Biochemist: The target is the GrdX protein from Bacillota: MIITNNPAVTAAYEQMKNVRYVEGSYRDVLVEVRNLVHIGHELVTHPLMGSLKPNETPYRSVVVSDEPVQGCHTEAILIIEESIAVFDRFARTARPDRGAHASEIAKRDFREIDLSLLKSALDA

The starting nanobody, numbered sequentially along its chain, is: QVQLQQSGGGLVQAGGSLRLSCAASGRTYIIFIMGWFRQAPGKEREFVGGIGWPSGRITYADSVRGRFTISRDDAKATVYLQMNSLKPEDTAVYYCATMAFDEDLLVLLPEYIWGQGTQVTVSS

Structure prediction before any mutation:
Amino acid sequence: MIITNNPAVTAAYEQMKNVRYVEGSYRDVLVEVRNLVHIGHELVTHPLMGSLKPNETPYRSVVVSDEPVQGCHTEAILIIEESIAVFDRFARTARPDRGAHASEIAKRDFREIDLSLLKSALDA
Amino acid sequence: QVQLQQSGGGLVQAGGSLRLSCAASGRTYIIFIMGWFRQAPGKEREFVGGIGWPSGRITYADSVRGRFTISRDDAKATVYLQMNSLKPEDTAVYYCATMAFDEDLLVLLPEYIWGQGTQVTVSS
């Protein structure tokens, strides 16, 4: 299941994969992933995969298991909670022309970058 | 490259205690998580517990909660696993592992870097 706020990902995958579109911010994607992990979904991709500075892009796509899994999820909970903490730390130093305030040209490029990272992760 | 050096371990009677150490050395990375895993003979490696480096959040597997304690010493770049009330079923090779972003600022697939492993044997 693909959790994304990137409409380019929805357009590319909605016919082939389970896609959950999040109408919101990068952080809203991470919160939706956290909610799914807390009810038993496993992380398939790292929430911050391919991003060293999460405050540069407004877009994020994360893959989780299609179904909840029985068992202990304490590792996945640690990963997603620390991903949100890292995001919030970088958000305090965000430049005013970055992230959600990026130009429309930059936003288009970030949509393509996020889609490319997702494709690479799904092909691995 | 980050390297993890483990110390501690050995043979102990049931009800006894051991303290494991995991010291990180090498190049500077953005450390994300330091975790403890264990693998008993013929079993899959399992998560024991971990600490989120940015937040200090600590999580434990249910099987060790209340008996094991994780702590860190930031000045020594070291994580500890204090194991109390040890049982024969705690017998395993214990691994520390870190998830960290590369200092070259490219994070495609953040993977664990593993310590060498430490045998813990709990006799009845």

None of these binders has been made or tested, so all structures and outcomes are predictions.

Round one puts valine in place of Ile33 in CDR1 and tyrosine in place of Gly52 in CDR2. Ile33 rests on the target's Leu78, Ile79 and Glu82, while Gly52 grazes Leu78 and Glu82. Is the variant predicted to be affinity-enhancing, affinity-reducing or neutral?

Structural biologist: Strongly affinity-reducing in the prediction, so the start remains the running best. No reliable binding pose emerges. Tyrosine may be too bulky so near the target's helix, though neither replacement is isolated.

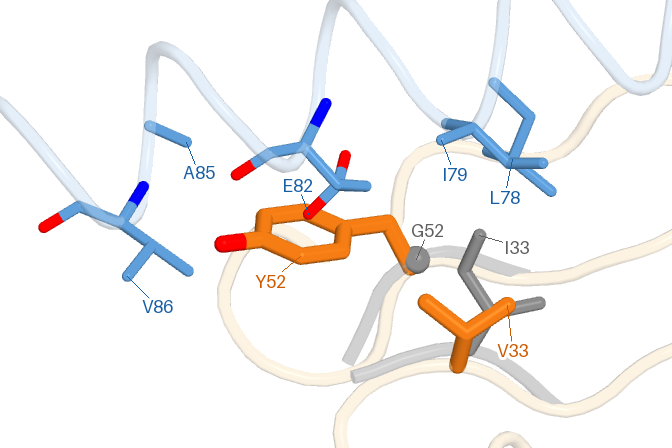
Tyrosine in place of Gly52 and valine in place of Ile33, overlaid on the earlier pose near the target's Leu78, Ile79 and Glu82, with old side chains gray, new ones orange and target residues blue. The close-ups each come from a single predicted structure, whose polar contacts are dashed; the description keeps to bonds found in a majority of the models.

Biochemist: Next come methionine in place of Gly50 in CDR2 and tyrosine in place of Leu108 in CDR3. The originals brush the target's Leu78 and Met49, respectively. Does this hurt predicted binding?

Structural biologist: Yes, badly, and both are dropped. The model cannot place this binder with confidence. Each replacement adds bulk, so crowding is plausible.

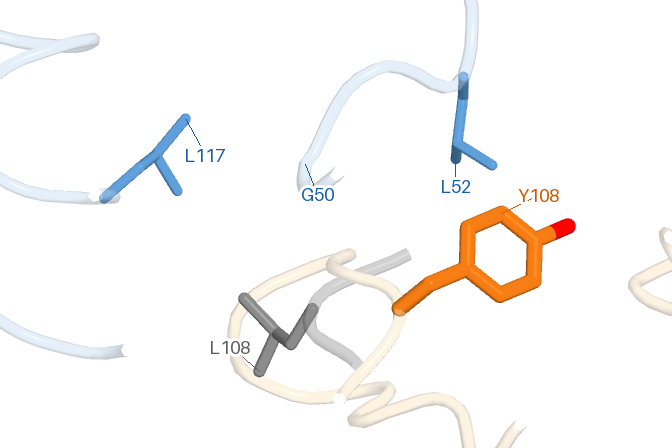
Tyrosine in place of Leu108, with the target's Gly50, Leu52 and Leu117.

Biochemist: Take serine in place of Thr59, a CDR2 residue lying against the target's Leu78. Is predicted binding better, worse or the same as the running best?

Structural biologist: About the same, so threonine stays. Serine still meets Leu78 and hydrogen-bonds to the backbone of the target's Thr74, suggesting that threonine's methyl group matters little.

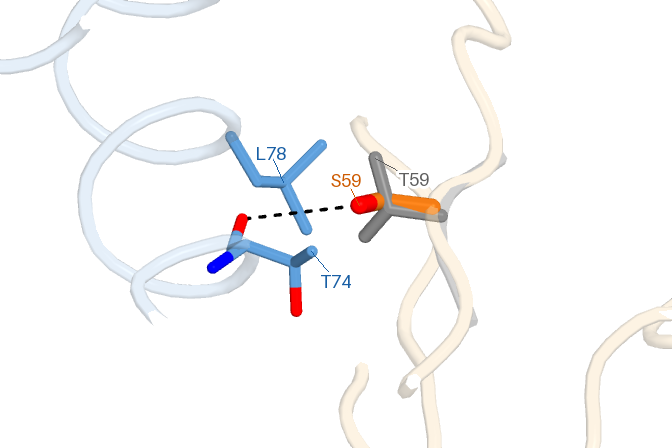
Serine in place of Thr59, with the target's Thr74 and Leu78.

Biochemist: Arg57 in CDR2 leans on the target's Leu78 and Glu81. Tell me plainly whether leucine in place of Arg57 helps or harms modelled binding.

Structural biologist: It helps, giving a new running best. Leucine keeps both contacts, and the binder's Thr59 now touches the target's Thr74 and hydrogen-bonds to its backbone. Nonpolar packing on Leu78 seems more useful here than a positive charge.

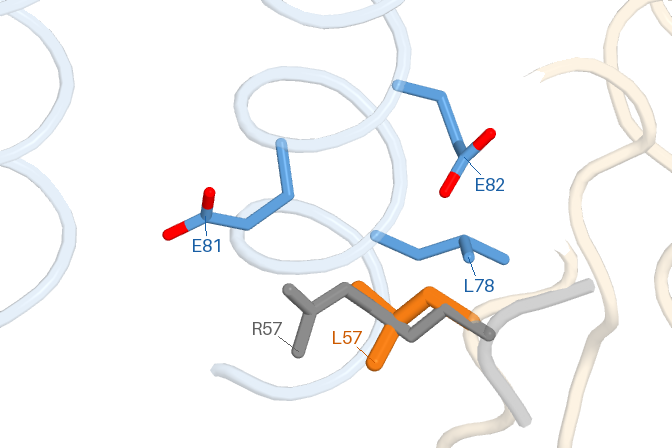
Leucine in place of Arg57, with the target's Leu78, Glu81 and Glu82.

Biochemist: Could glutamate in place of Leu57, which sits on the target's Leu78 and Glu81, give a tighter predicted hold?

Structural biologist: No, a far looser one, so leucine stays. The packing disappears, as does the hydrogen bond from the binder's Thr59. The new carboxylate lies near the target's Glu82, and the like charges probably repel.

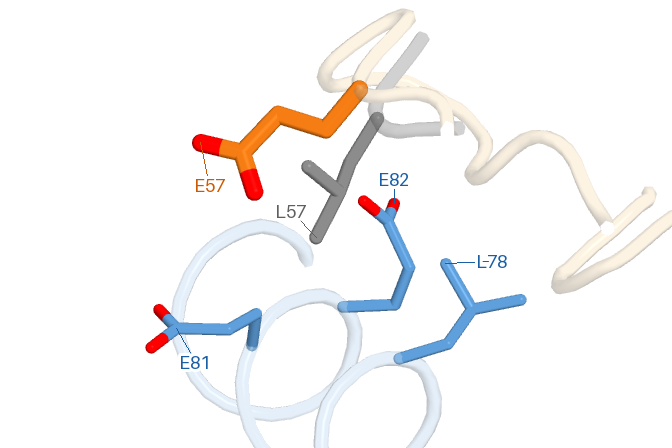
Glutamate in place of Leu57, with the target's Leu78, Glu81 and Glu82.

Biochemist: Now CDR2 takes valine in place of Ile51, asparagine in place of Ser55 and isoleucine in place of Leu57. On the target, Ile51 skims Leu78, Ser55 hydrogen-bonds to Glu82 through backbone and side chain, and Leu57 covers Leu78 and Glu81. How would you classify the predicted effect?

Structural biologist: Affinity-reducing, and none is kept. Ile57 retains the packing, and both it and the binder's Gly56 gain backbone bonds to Glu82. However, Asn55 lacks serine's side-chain bond, and the binder's Ile33 leaves Glu82. Those losses may outweigh the gains.

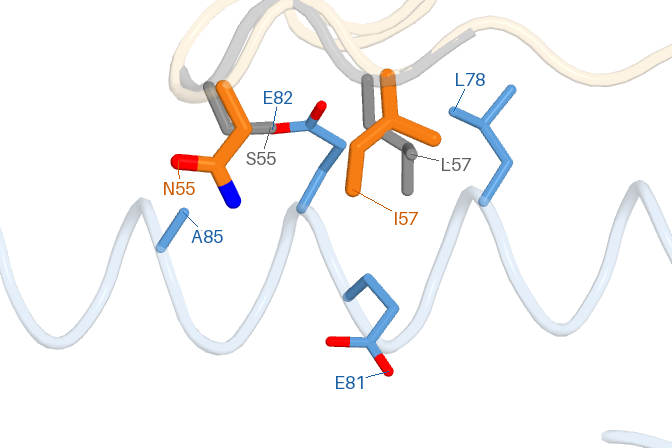
Isoleucine in place of Leu57 and asparagine in place of Ser55, with the target's Leu78, Glu81 and Glu82.

Biochemist: Ser55 bonds to the target's Glu82, which neighboring Gly56 only grazes. Do glycine in place of Ser55 and phenylalanine in place of Gly56 hurt computed binding?

Structural biologist: Yes, severely, so both are discarded. There is no dependable pose to inspect. Losing the hydroxyl could be responsible, as could forcing a large ring into a loop position that may need glycine's flexibility.

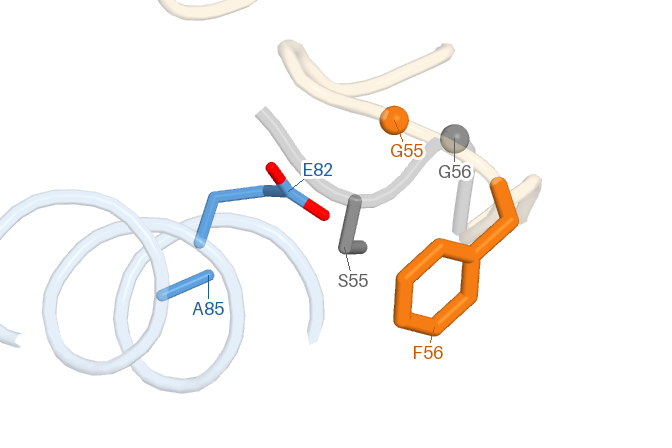
Glycine in place of Ser55 and phenylalanine in place of Gly56, with the target's Glu82 and Ala85.

Biochemist: Consider tryptophan in place of Ile33, asparagine in place of Pro54 in CDR2 and tyrosine in place of Leu106 in CDR3. On the target, Ile33 touches Leu78 and Glu82, Pro54 touches Glu82, Ala85 and Val86, and Leu106 touches Lys53. Is the prediction better, worse or the same?

Structural biologist: Worse, leaving the running best unchanged. Asn54 hydrogen-bonds to the target's Glu82 and Arg89, and Tyr106 reaches its Phe90. But Trp33 keeps only Leu78, and the binder's Tyr112 stops packing on the target's Glu75. Tryptophan may be too large for this spot.

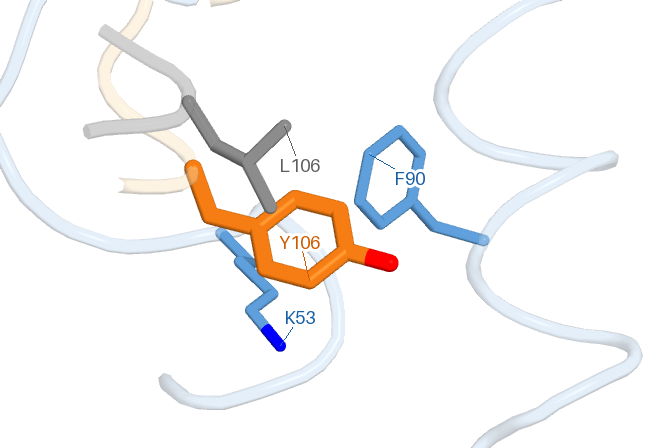
Tyrosine in place of Leu106, with the target's Lys53 and Phe90.

Biochemist: Neither Ile30 in CDR1 nor Pro110 in CDR3 makes steady contact. Do glutamate in place of Ile30 and phenylalanine in place of Pro110 help or harm predicted binding?

Structural biologist: They help, and both join the running best. Glu30 forms a salt bridge with the target's Arg89, while Phe110 settles on its His46 and Leu48. The binder's Glu103 also meets the target's Phe90. Charge pairing and nonpolar burial could both contribute.

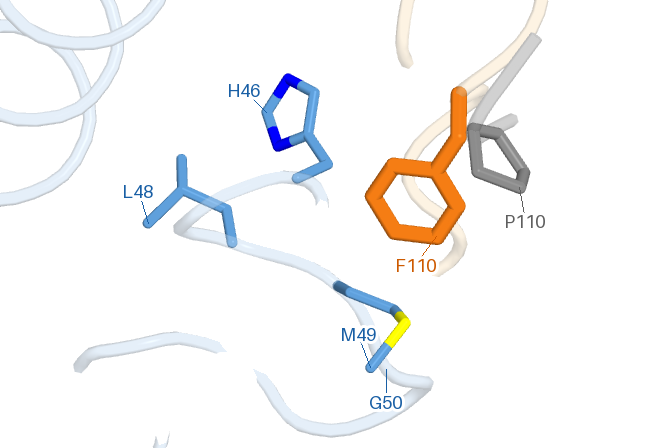
Phenylalanine in place of Pro110, with the target's His46, Leu48 and Met49.

Biochemist: Next are alanine in place of Pro54, which contacts the target's Val86, and, at two CDR3 positions without lasting contacts, arginine in place of Val107 and valine in place of Leu109. Could the modelled hold tighten?

Structural biologist: Yes, it tightens, and all three carry forward. The binder's Ala54 and Trp53 make backbone hydrogen bonds to the target's Glu82. Arg107 bonds to the target's Gly50 backbone and touches its Leu117, and Val109 meets its Met49. Alanine has the backbone NH that proline lacks, which may explain part of the gain.

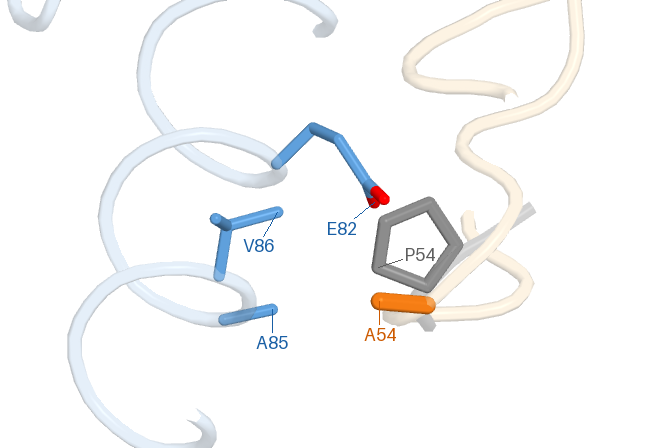
Alanine in place of Pro54, with the target's Glu82, Ala85 and Val86.

Biochemist: Ala54 bonds to the target's Glu82, and Phe101 in CDR3 lies on its Val86 and Phe90. Classify the predicted effect of threonine in place of Ala54 with methionine in place of Phe101.

Structural biologist: Roughly neutral, so neither is adopted. Thr54 adds a side-chain bond to Glu82 and touches the target's Ala85 and Arg89, while Met101 loses Phe90. The changes may cancel.

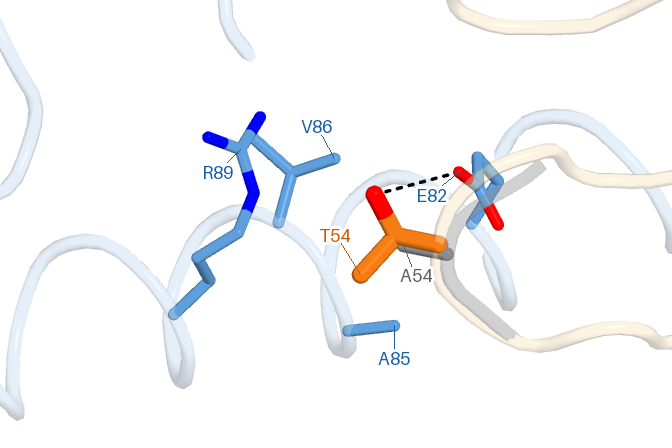
Threonine in place of Ala54, with the target's Glu82, Ala85 and Arg89.

Biochemist: CDR3 now takes glutamine in place of Met99, glycine in place of Leu106 and isoleucine in place of Val109. The originals contact the target's His46, Leu52 and Met49, respectively. Does that hurt predicted binding?

Structural biologist: No, it helps, and this becomes the running best. Gln99 hydrogen-bonds to His46, while Gly106 and Ile109 hardly reach the target. A polar partner may suit histidine, or glycine may relax the loop, but the effects cannot be separated.

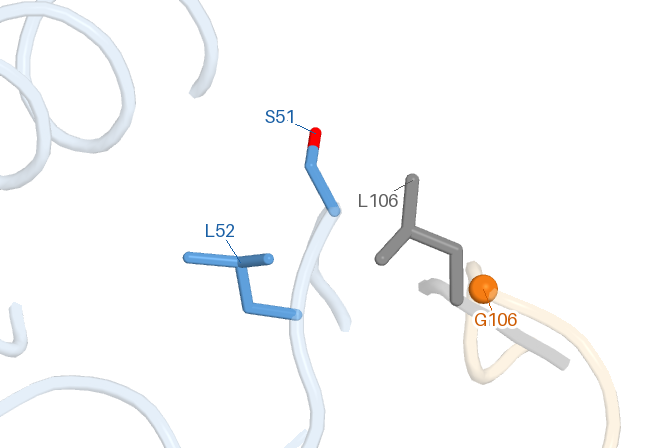
Glycine in place of Leu106, with the target's Ser51 and Leu52.

Biochemist: Take leucine in place of Thr59, tyrosine in place of Glu103 and serine in place of Phe110. On the target, Thr59 engages Thr74 and Leu78, and Phe110 covers His46, Leu48 and Met49. Glu103 in CDR3 makes a backbone bond to Lys53, pairs with Arg89 and touches Phe90. Is predicted binding better, worse or the same?

Structural biologist: About the same, so the running best stands. Leu59 trades its hydrogen bond for contact with the target's Ile77, Tyr103 has no steady partner, and Ser110 keeps only His46. The contacts don't explain why so many losses cost so little.

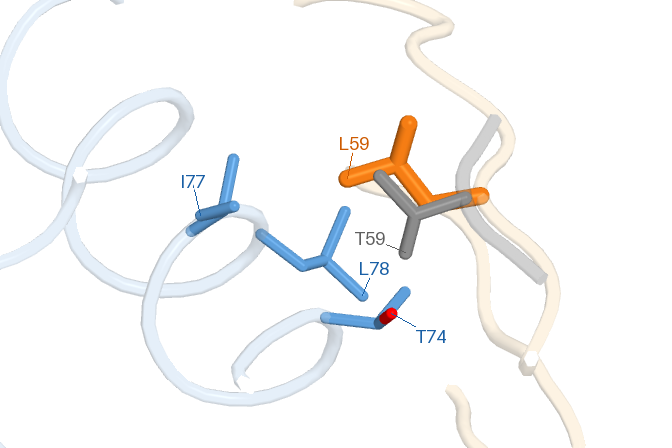
Leucine in place of Thr59, with the target's Thr74, Ile77 and Leu78.

Biochemist: What about aspartate in place of Phe32 in CDR1, valine in place of Ile33 and glutamine in place of Leu108? On the target, Phe32 spans His46, Ile79, Glu82, Ser83 and Val86, and Ile33 meets Leu78, Ile79 and Glu82. Leu108 bonds backbone to backbone with the target's Gly50 and touches its Pro54 and Phe90. Do they help or harm modelled binding?

Structural biologist: They harm it and are dropped. Val33 keeps its contacts, but Asp32 and Gln108 barely engage, and the binder's Glu30 loses its salt bridge. Making two nonpolar anchors polar is the likely cost.

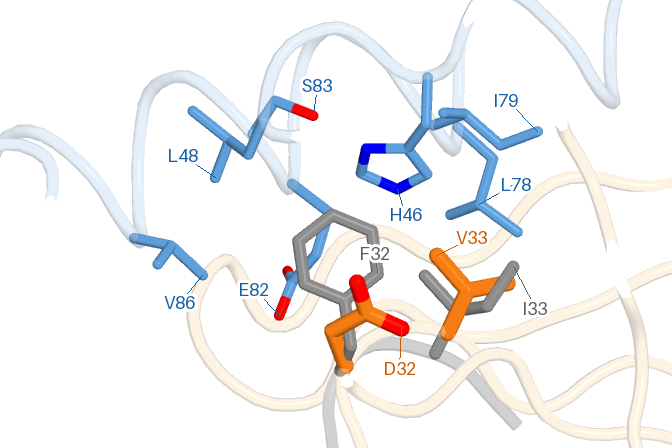
Aspartate in place of Phe32 and valine in place of Ile33, with the target's His46, Leu78, Ile79, Glu82 and Val86.

Biochemist: Ile51 skims the target's Leu78, and Gln99 bonds to its His46. Could valine in place of Ile51 and arginine in place of Gln99 tighten the predicted hold?

Structural biologist: No, it loosens, and neither is kept. Arg99 loses the hydrogen bond, the binder's Glu30 loses its salt bridge, and its Tyr112 stops packing on the target's Glu75. Arginine may fit poorly, though Val51 appears in two weaker variants and could share the blame.

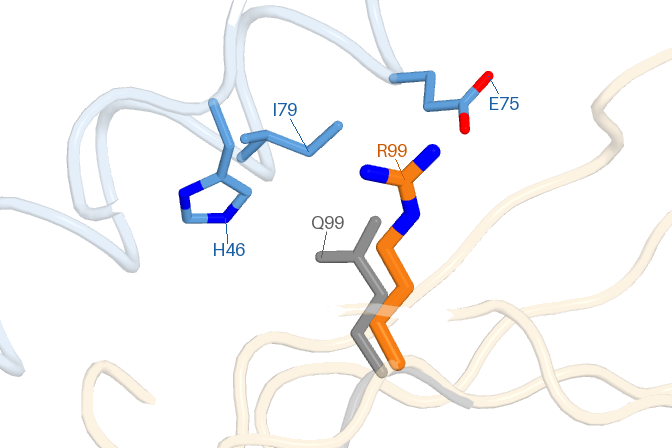
Arginine in place of Gln99, with the target's His46, Glu75 and Ile79.

Biochemist: Which design is best overall?

Structural biologist: The one from round twelve, which has a confidently modelled interface and is predicted to bind far better than the start: QVQLQQSGGGLVQAGGSLRLSCAASGRTYEIFIMGWFRQAPGKEREFVGGIGWASGLITYADSVRGRFTISRDDAKATVYLQMNSLKPEDTAVYYCATQAFDEDLGRLIFEYIWGQGTQVTVSS

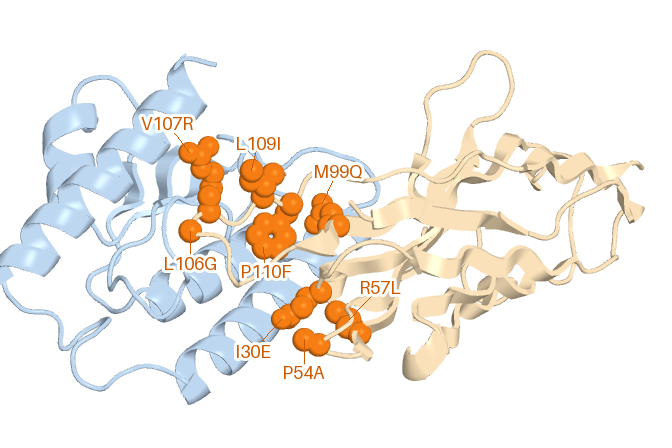
The final complex, with the target pale blue, the binder pale orange and side chains that differ from the start as orange spheres.

Biochemist: What does this target want from a binder?

Structural biologist: The predictions favor nonpolar cover for the target's helix around Leu78, Ile79 and Val86, supplied by the binder's Phe32, Ile33 and Leu57. The binder's Phe37, Phe47 and Tyr112 meet the target's Glu75, and a small hydroxyl side chain at binder position 59 suits the backbone of the target's Thr74.

The target's Glu82 is best served by backbone NH groups at binder positions 53 to 55, plus Ser55's hydroxyl. In CDR3, the models favor glutamine at 99 for the target's His46 and leucine at 108 near its Phe90. The binder's Glu30 and Glu103 pair with the target's Arg89, and Phe110 covers its Leu48, although Glu103 and Phe110 look replaceable.

The clearest thing to avoid is negative charge at binder position 57. More tentatively, the predictions disfavor bulky replacements for the binder's Gly50, Gly52, Gly56 and Ile33, polar ones at 32 and 108, and losing Ser55's hydroxyl.